Interviewer: The target is the putative pre-16S rRNA nuclease from the Rickettsiales endosymbiont of Stachyamoeba lipophora.

Target sequence: MSLRIIVIYQDLENFKKLISLGPLIGLDIGKKKIGISISNKDLNLASPLEVIDATDLDSLHVIIQAYQPTGMIVGWPVSLDNQETEGCKFIMKVVEKINLHLNLPCFLFDERFTSKIANNFLMEFDFSRKKRHARDDKIAANILLSNFLDFFHNSV

Starting minibinder: MSDEELQALPEEEKLRLGRQIARQALRHLGGGLDEEDRRVARRILMRMFNSPEVVDVFFEEMDAQ

Modelled complex:
Amino acid sequence: MSLRIIVIYQDLENFKKLISLGPLIGLDIGKKKIGISISNKDLNLASPLEVIDATDLDSLHVIIQAYQPTGMIVGWPVSLDNQETEGCKFIMKVVEKINLHLNLPCFLFDERFTSKIANNFLMEFDFSRKKRHARDDKIAANILLSNFLDFFHNSV
Amino acid sequence: MSDEELQALPEEEKLRLGRQIARQALRHLGGGLDEEDRRVARRILMRMFNSPEVVDVFFEEMDAQ
């Protein structure tokens, strides 16, 4: 039971062995807030879902029960010199709390793998849309998850 | 990378980036941009790349699903 709890992944190929269909839940974990996004079952689209207080993990568990995700995607802020930051230590503690009662596979997504150029386009595009439409401010979690979905489909 | 640096890239590299941006946009937004969203995307891409061909491949990728 306990040693079988290898639920934390940084290797896409091992994570893919566990995940054939979604939904995947995306978590942008901060000290005050957690941004939440959800994918479709076919892993083609990410949608913003909610922002919760970082201390309100009960709300997160309600969301997990409602959507029954097959895995979590968590932003992993490694420094440019490949050192784990204080943010990484904090995020690991939160992930461990989330999984106290769950064995939900978790992928730590190093955002250095993402295209900064594409992220800048998406951020500017979404800003322009906010001026035109009532838009959700859960964008950061959705960019994280959408970057992971692209990584998932385009990695060998 | 600044707009000037992007515009200085070889055209084939700009086209590759345009397709990459579109793939990520599909994951983030889905298909089916309305006409206003398409105008916004065109304006931003033209500013970044100064290349109608980049805009064309972006929408080719977006529209292909």
């Amino acid at each position: 039971m306990s040693l079988r709890i290898i639920v934390i992944y940084q290797d896409l190929e091992n994570f893919k062995k566990l995940i054939s269909l979604g939904p995947l839940i995306g978590l942008d974990i901060g000290k005050k807030k957690i941004g939440i996004s959800i994918s479709n079952k076919d892993l083609n689209l990410a949608s913003p879902l909610e922002v919760i207080d970082a201390t309100d993990l009960d709300s997160l568990h309600v969301i997990i029960q409602a959507y029954q995700p097959t895995g979590m995607i968590v932003g992993w802020p490694v420094s440019l010199d490949n050192q784990e930051t204080e943010g990484c230590k904090f995020i690991m503690k939160v992930v461990e709390k989330i999984n106290l009662h769950l064995n939900l596979p978790c992928f730590l997504f190093d955002e250095r793998f993402t295209s900064k150029i594409a992220n800048n386009f998406l951020m500017e595009f979404d800003f322009s849309r906010k001026k035109r439409h009532a838009r959700d401010d859960k964008i950061a979690a959705n960019i994280l998850l959408s970057n992971f979905l692209d990584f998932f489909h385009n990695s060998v | 990378m600044s707009d000037e640096e992007l515009q200085a890239l070889p055209e084939e590299e700009k086209l590759r980036l345009g397709r990459q941006i579109a793939r990520q946009a599909l994951r983030h937004l889905g298909g089916g941009l309305d006409e206003e969203d398409r105008r916004v995307a065109r304006r931003i891409l033209m500013r970044m790349f100064n290349s109608p061909e980049v805009v064309d491949v972006f929408f080719e990728e977006m529209d292909a699903q």

All structures and binding outcomes here are computed predictions, not measurements.

Does Arg27Lys/Asp37Leu make the binder bind better?

Designer: No, predicted binding is far worse. The binder's Arg27 lies against target Asn44, Ser146, Leu149, Asp150 and His153, while its Asp37 forms salt bridges with target Arg129 and Arg132. Lysine lacks arginine's broad, flat tip, and leucine has no charge. Either loss could matter, but the mutant cannot be placed reliably.

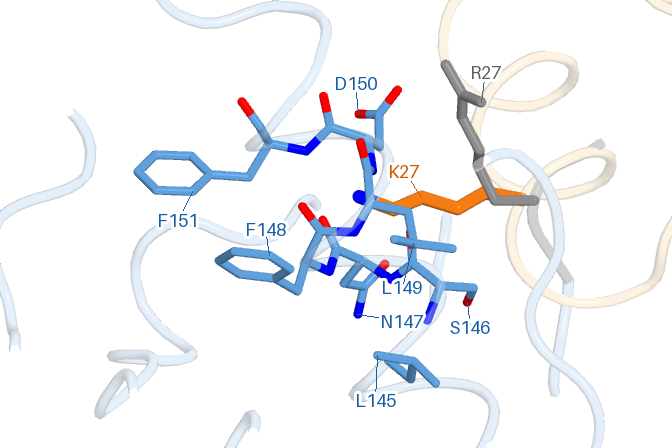
Arg27Lys overlaid on the parent's pose near target Ser146, Leu149 and Asp150, with the old side chain gray, the new one orange and target residues blue. Each close-up shows one of several predicted models, with close polar atoms joined by dashes; a bond that most other predictions lack is treated as absent in the text.

Interviewer: How would you categorise Val40Thr?

Designer: Affinity-reducing, by prediction. Both side chains touch target Phe125 and are similar in size, but threonine swaps a methyl for a hydroxyl, probably a poorer neighbour for that hydrophobic ring.

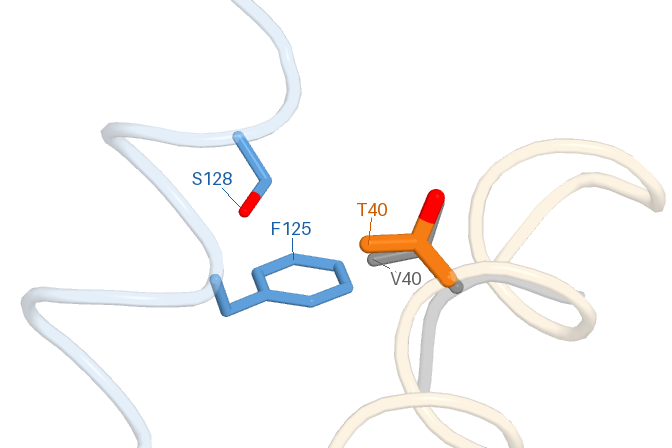
Val40Thr beside target Phe125 and Ser128.

Interviewer: Would Leu17His/Leu29Ile be preferred over the parent?

Designer: Yes, it is predicted to bind better and becomes the new parent. Both positions lie in the binder's second helix and keep their target partners, Ile117 for position 17 and Phe125 for position 29. The contacts don't explain the gain, and neither substitution can be credited alone.

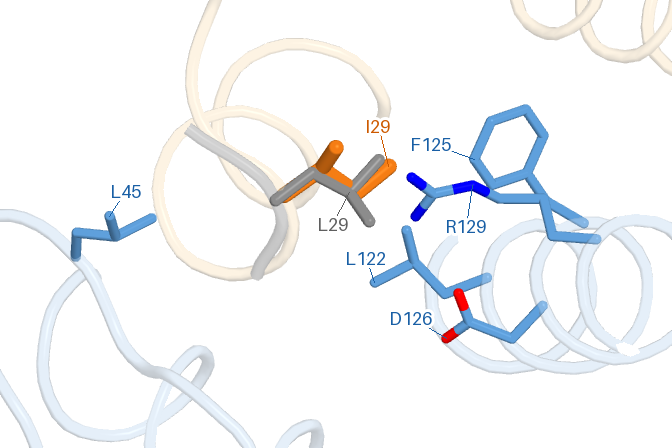
Leu29Ile near target Leu122, Phe125 and Asp126.

Interviewer: Does Gln24Glu improve binding?

Designer: No, modelled binding falls sharply. The binder's Gln24 rests on target Leu122 and hydrogen-bonds to Asn147, whereas the mutant has no dependable pose. A negative charge may be costly in this partly hydrophobic spot near target Asp150.

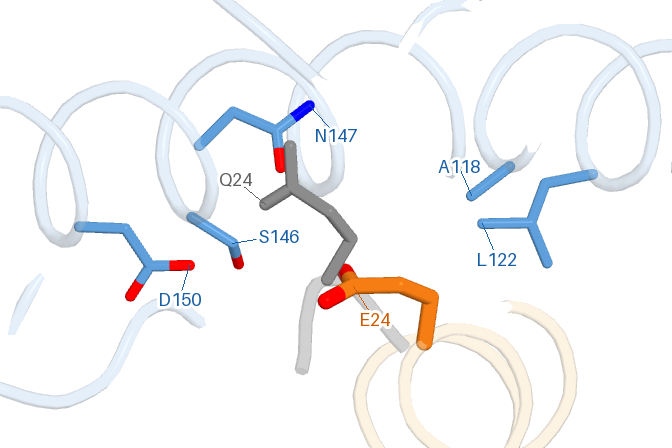
Gln24Glu near target Leu122, Asn147 and Asp150.

Interviewer: Is Leu6Asn/Ile44Ala enhancing, reducing or neutral?

Designer: It reduces predicted affinity. In the binder's first helix, Leu6 rests on target Ile117, which asparagine only grazes. In the third, Ile44 covers target Phe121, Glu124 and Phe125, and alanine no longer reaches Phe125. Both substitutions give up hydrophobic contact, so either could be responsible.

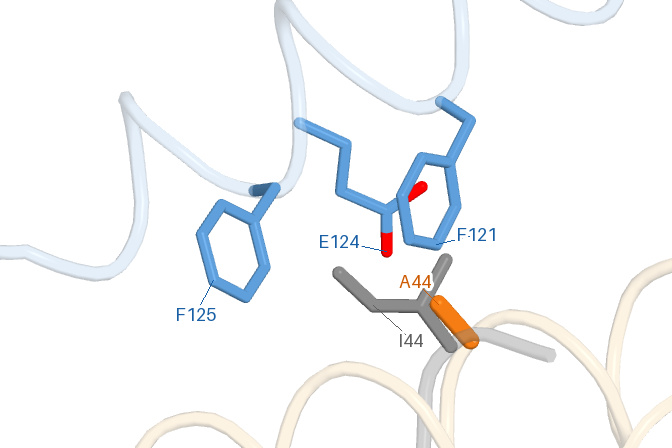
Ile44Ala beside target Phe121, Glu124 and Phe125.

Interviewer: Would you choose Ile21Leu/Phe58Asn over the parent?

Designer: No, the parent is expected to bind far better. Its Ile21 touches target Ala118 and Phe121, and its Phe58 reaches that same ring from the fourth helix. The mutant's placement is uncertain. Reshaping one side chain and making the other small and polar may disrupt the cluster around Phe121, though their effects can't be separated.

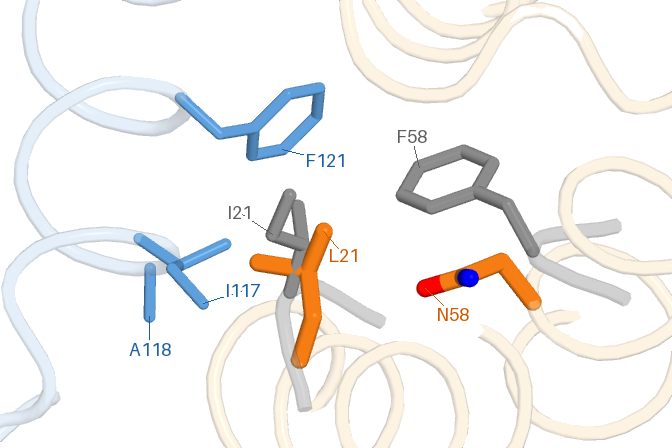
Ile21Leu/Phe58Asn near target Ile117, Ala118 and Phe121.

Interviewer: Does Leu26Ile strengthen binding?

Designer: No, predicted binding stays about the same, so leucine remains. Either side chain only brushes target Asn44 and Leu45, which probably leaves little for a change in branching to affect.

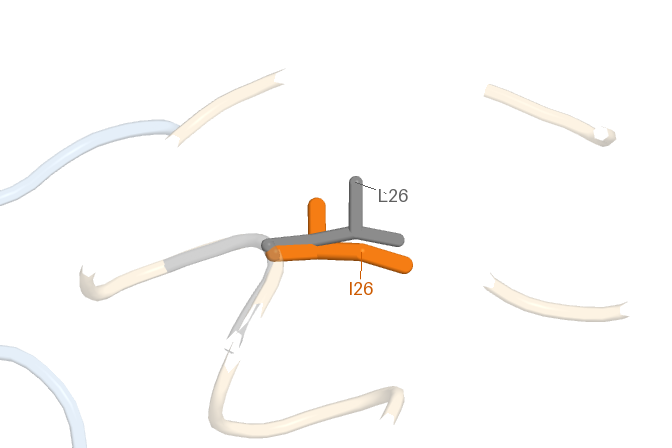
Leu26Ile, with no target residue close enough to draw.

Interviewer: Which category fits Arg23Tyr?

Designer: Strongly affinity-reducing in the prediction. The binder's Arg23 forms a salt bridge with target Asp150. Tyrosine hydrogen-bonds to Asp150 and Asn154 instead, but gives up the charge pairing. One helical turn away, binder Arg27 also loses its hydrogen bonds to target Asn44 and its contact with Ser146. The new bonds apparently cannot compensate.

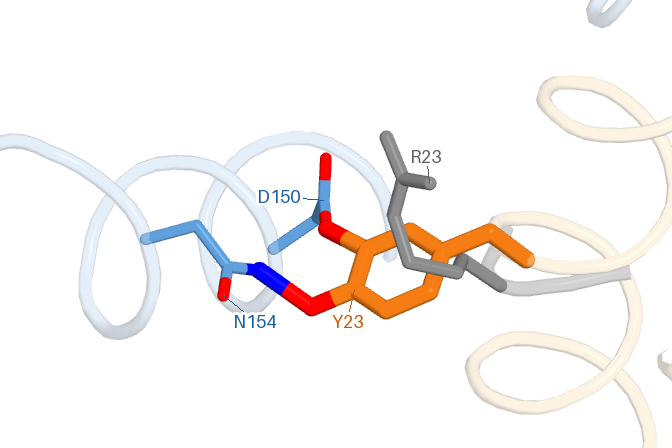
Arg23Tyr beside target Asp150 and Asn154.

Interviewer: Is Asp37Ile preferable to the parent?

Designer: No, neither is predicted to bind better, and the parent stays. Isoleucine still touches target Phe125 and Arg129 but loses the salt bridges to Arg129 and Arg132. Binder His28 also loses a backbone hydrogen bond to target Asn142, and binder Ala41 its contact with Phe125. Added hydrophobic surface may offset these losses.

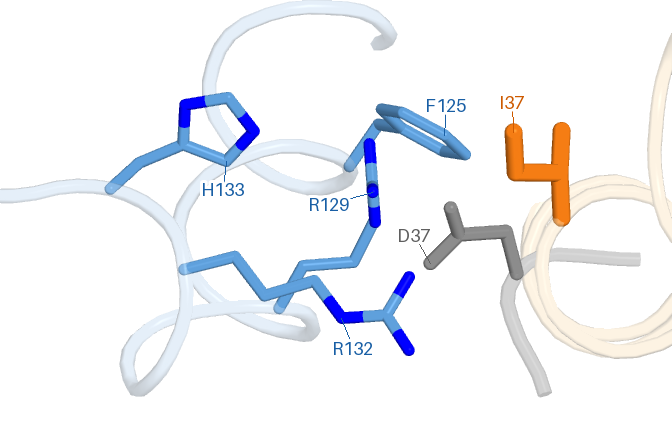
Asp37Ile near target Phe125, Arg129 and Arg132.

Interviewer: Does Arg23Glu help binding?

Designer: No, computed binding is much worse, with no trustworthy pose. A negative charge replaces the positive partner of target Asp150, probably turning attraction into repulsion. Together with the tyrosine mutant, this suggests the positive charge matters.

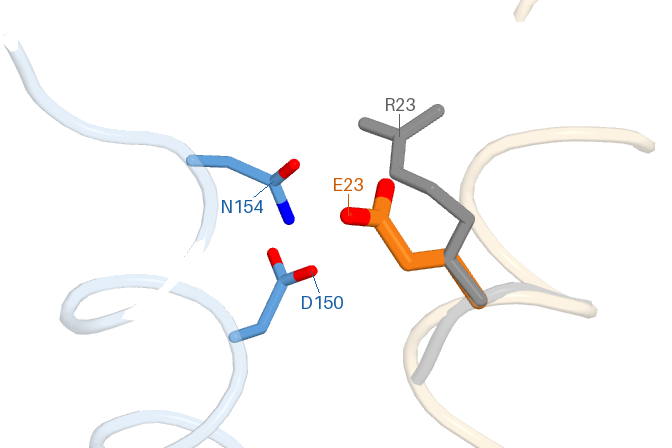
Arg23Glu overlaid on the parent's pose near target Asp150 and Asn154.

Interviewer: How would you classify Asp37Glu?

Designer: Affinity-enhancing, as modelled, so it is carried forward. Glutamate keeps the contacts with target Phe125 and Arg129, including the Arg129 salt bridge, but loses the bridge to Arg132. Its extra methylene may let it lie more comfortably against Phe125 while retaining the charge that isoleucine lacks.

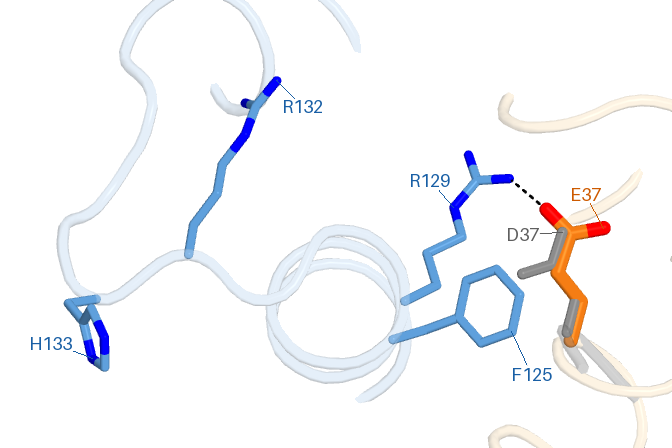
Asp37Glu near target Phe125, Arg129 and Arg132.

Interviewer: Would Gln24Leu be favored over this parent?

Designer: Yes, it is expected to bind better and becomes the parent. Glutamine here hydrogen-bonds to target Asn119 and Asn147 and touches Leu122. Leucine gives up those bonds and nestles among Ala118, Leu122, Ser146 and Asn147, although binder Arg27 loses contact with target Asp150. The site seems to reward hydrophobic filling, which also fits glutamate's poor showing there.

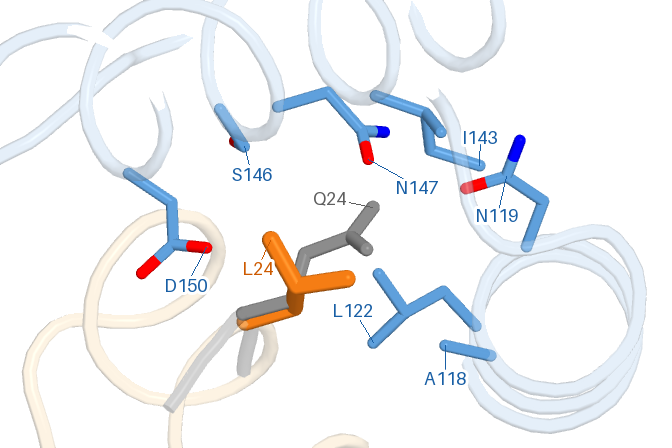
Gln24Leu among target Ala118, Leu122, Ser146 and Asn147.

Interviewer: Does Glu11Leu raise affinity?

Designer: No, predicted affinity is about the same, and glutamate stays. This position, early in the binder's second helix, makes no consistent target contact with either side chain.

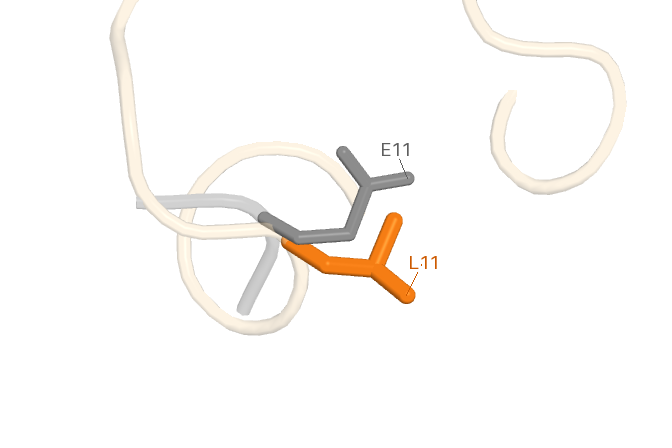
Glu11Leu, with no target residue near enough to show.

Interviewer: Where does Phe58Trp fall?

Designer: Affinity-neutral by prediction, so phenylalanine is kept. Both rings rest on target Phe121, and the larger one gains no additional partner.

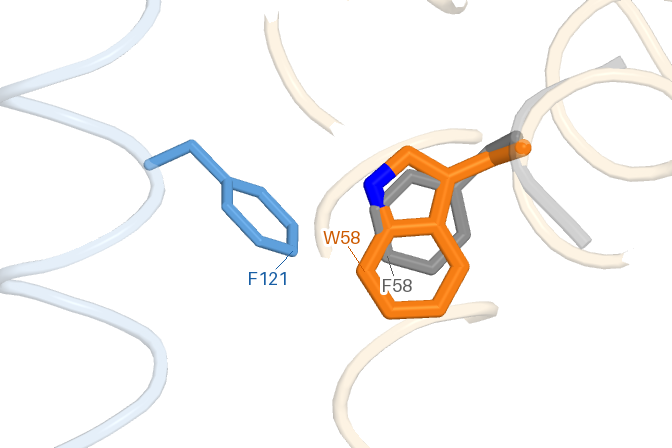
Phe58Trp beside target Phe121.

Interviewer: Would Val40Glu engage the target better than the parent?

Designer: No, the parent has better modelled binding. Glutamate keeps valine's contact with target Phe125 and adds a hydrogen bond to Ser128. As with threonine, though, a polar group beside that ring seems to cost more than it returns.

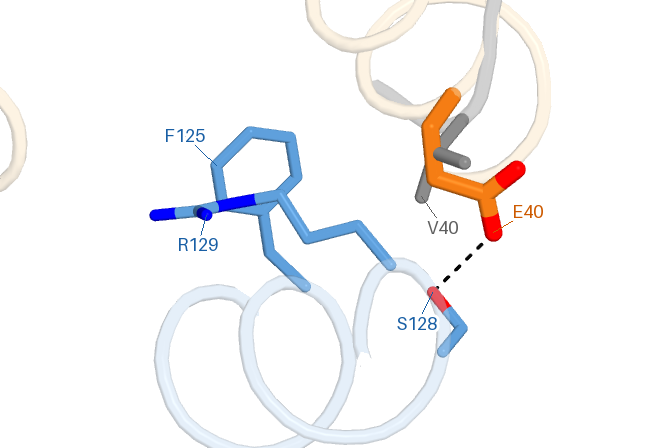
Val40Glu near target Phe125, Ser128 and Arg129.

Interviewer: Does Asp34Thr give tighter binding?

Designer: No, computed binding is about unchanged, so aspartate stays. This binder loop position forms a salt bridge with target Arg132 in the starting design, but has no lasting target contact in either the current parent or the mutant.

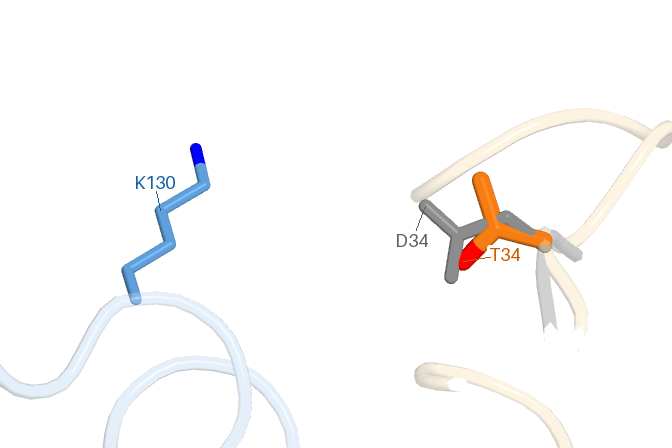
Asp34Thr near target Lys130.

Interviewer: Which design is best overall?

Designer: The one carrying Leu17His/Gln24Leu/Leu29Ile/Asp37Glu. It is predicted to bind far better than the start, with a confidently modelled interface.

Final sequence: MSDEELQALPEEEKLRHGRQIARLALRHIGGGLDEEERRVARRILMRMFNSPEVVDVFFEEMDAQ

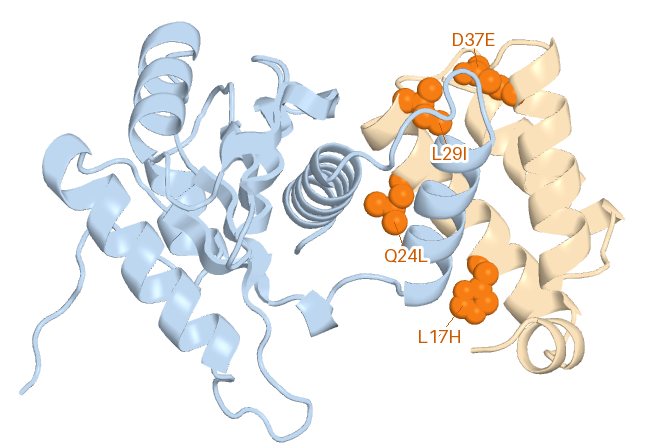
The final complex, with the target pale blue, the binder pale orange and side chains that differ from the start as orange spheres.

Interviewer: What does this target want from a binder?

Designer: The predictions favor hydrophobic cover for two target phenylalanines. Binder Ile21, Ile44, Leu45, Met48 and an aromatic residue at 58 surround Phe121, while binder Ile29, Val40, Ala41 and Ile44 meet Phe125. Nearby, binder Leu6 and His17 touch target Ile117, and leucine is preferred at binder position 24, against target Ala118 and Leu122.

Around that core, they favor matched charges: binder Arg23 with target Asp150, and binder Glu37 with target Arg129. The best design also keeps Arg27 against target Asn44 and Ala46, His28 bonded to target Asp126 and Asn142, and Arg47 paired with target Glu124, although no mutant isolates their contributions.

The predictions argue against polar side chains at binder position 40, negative charge at 24 and replacing Arg23. An extra hydrogen bond is no assurance of improvement when it costs a salt bridge or hydrophobic character, and the substitutions at 11, 26 and 34, which scarcely meet the target, make little difference.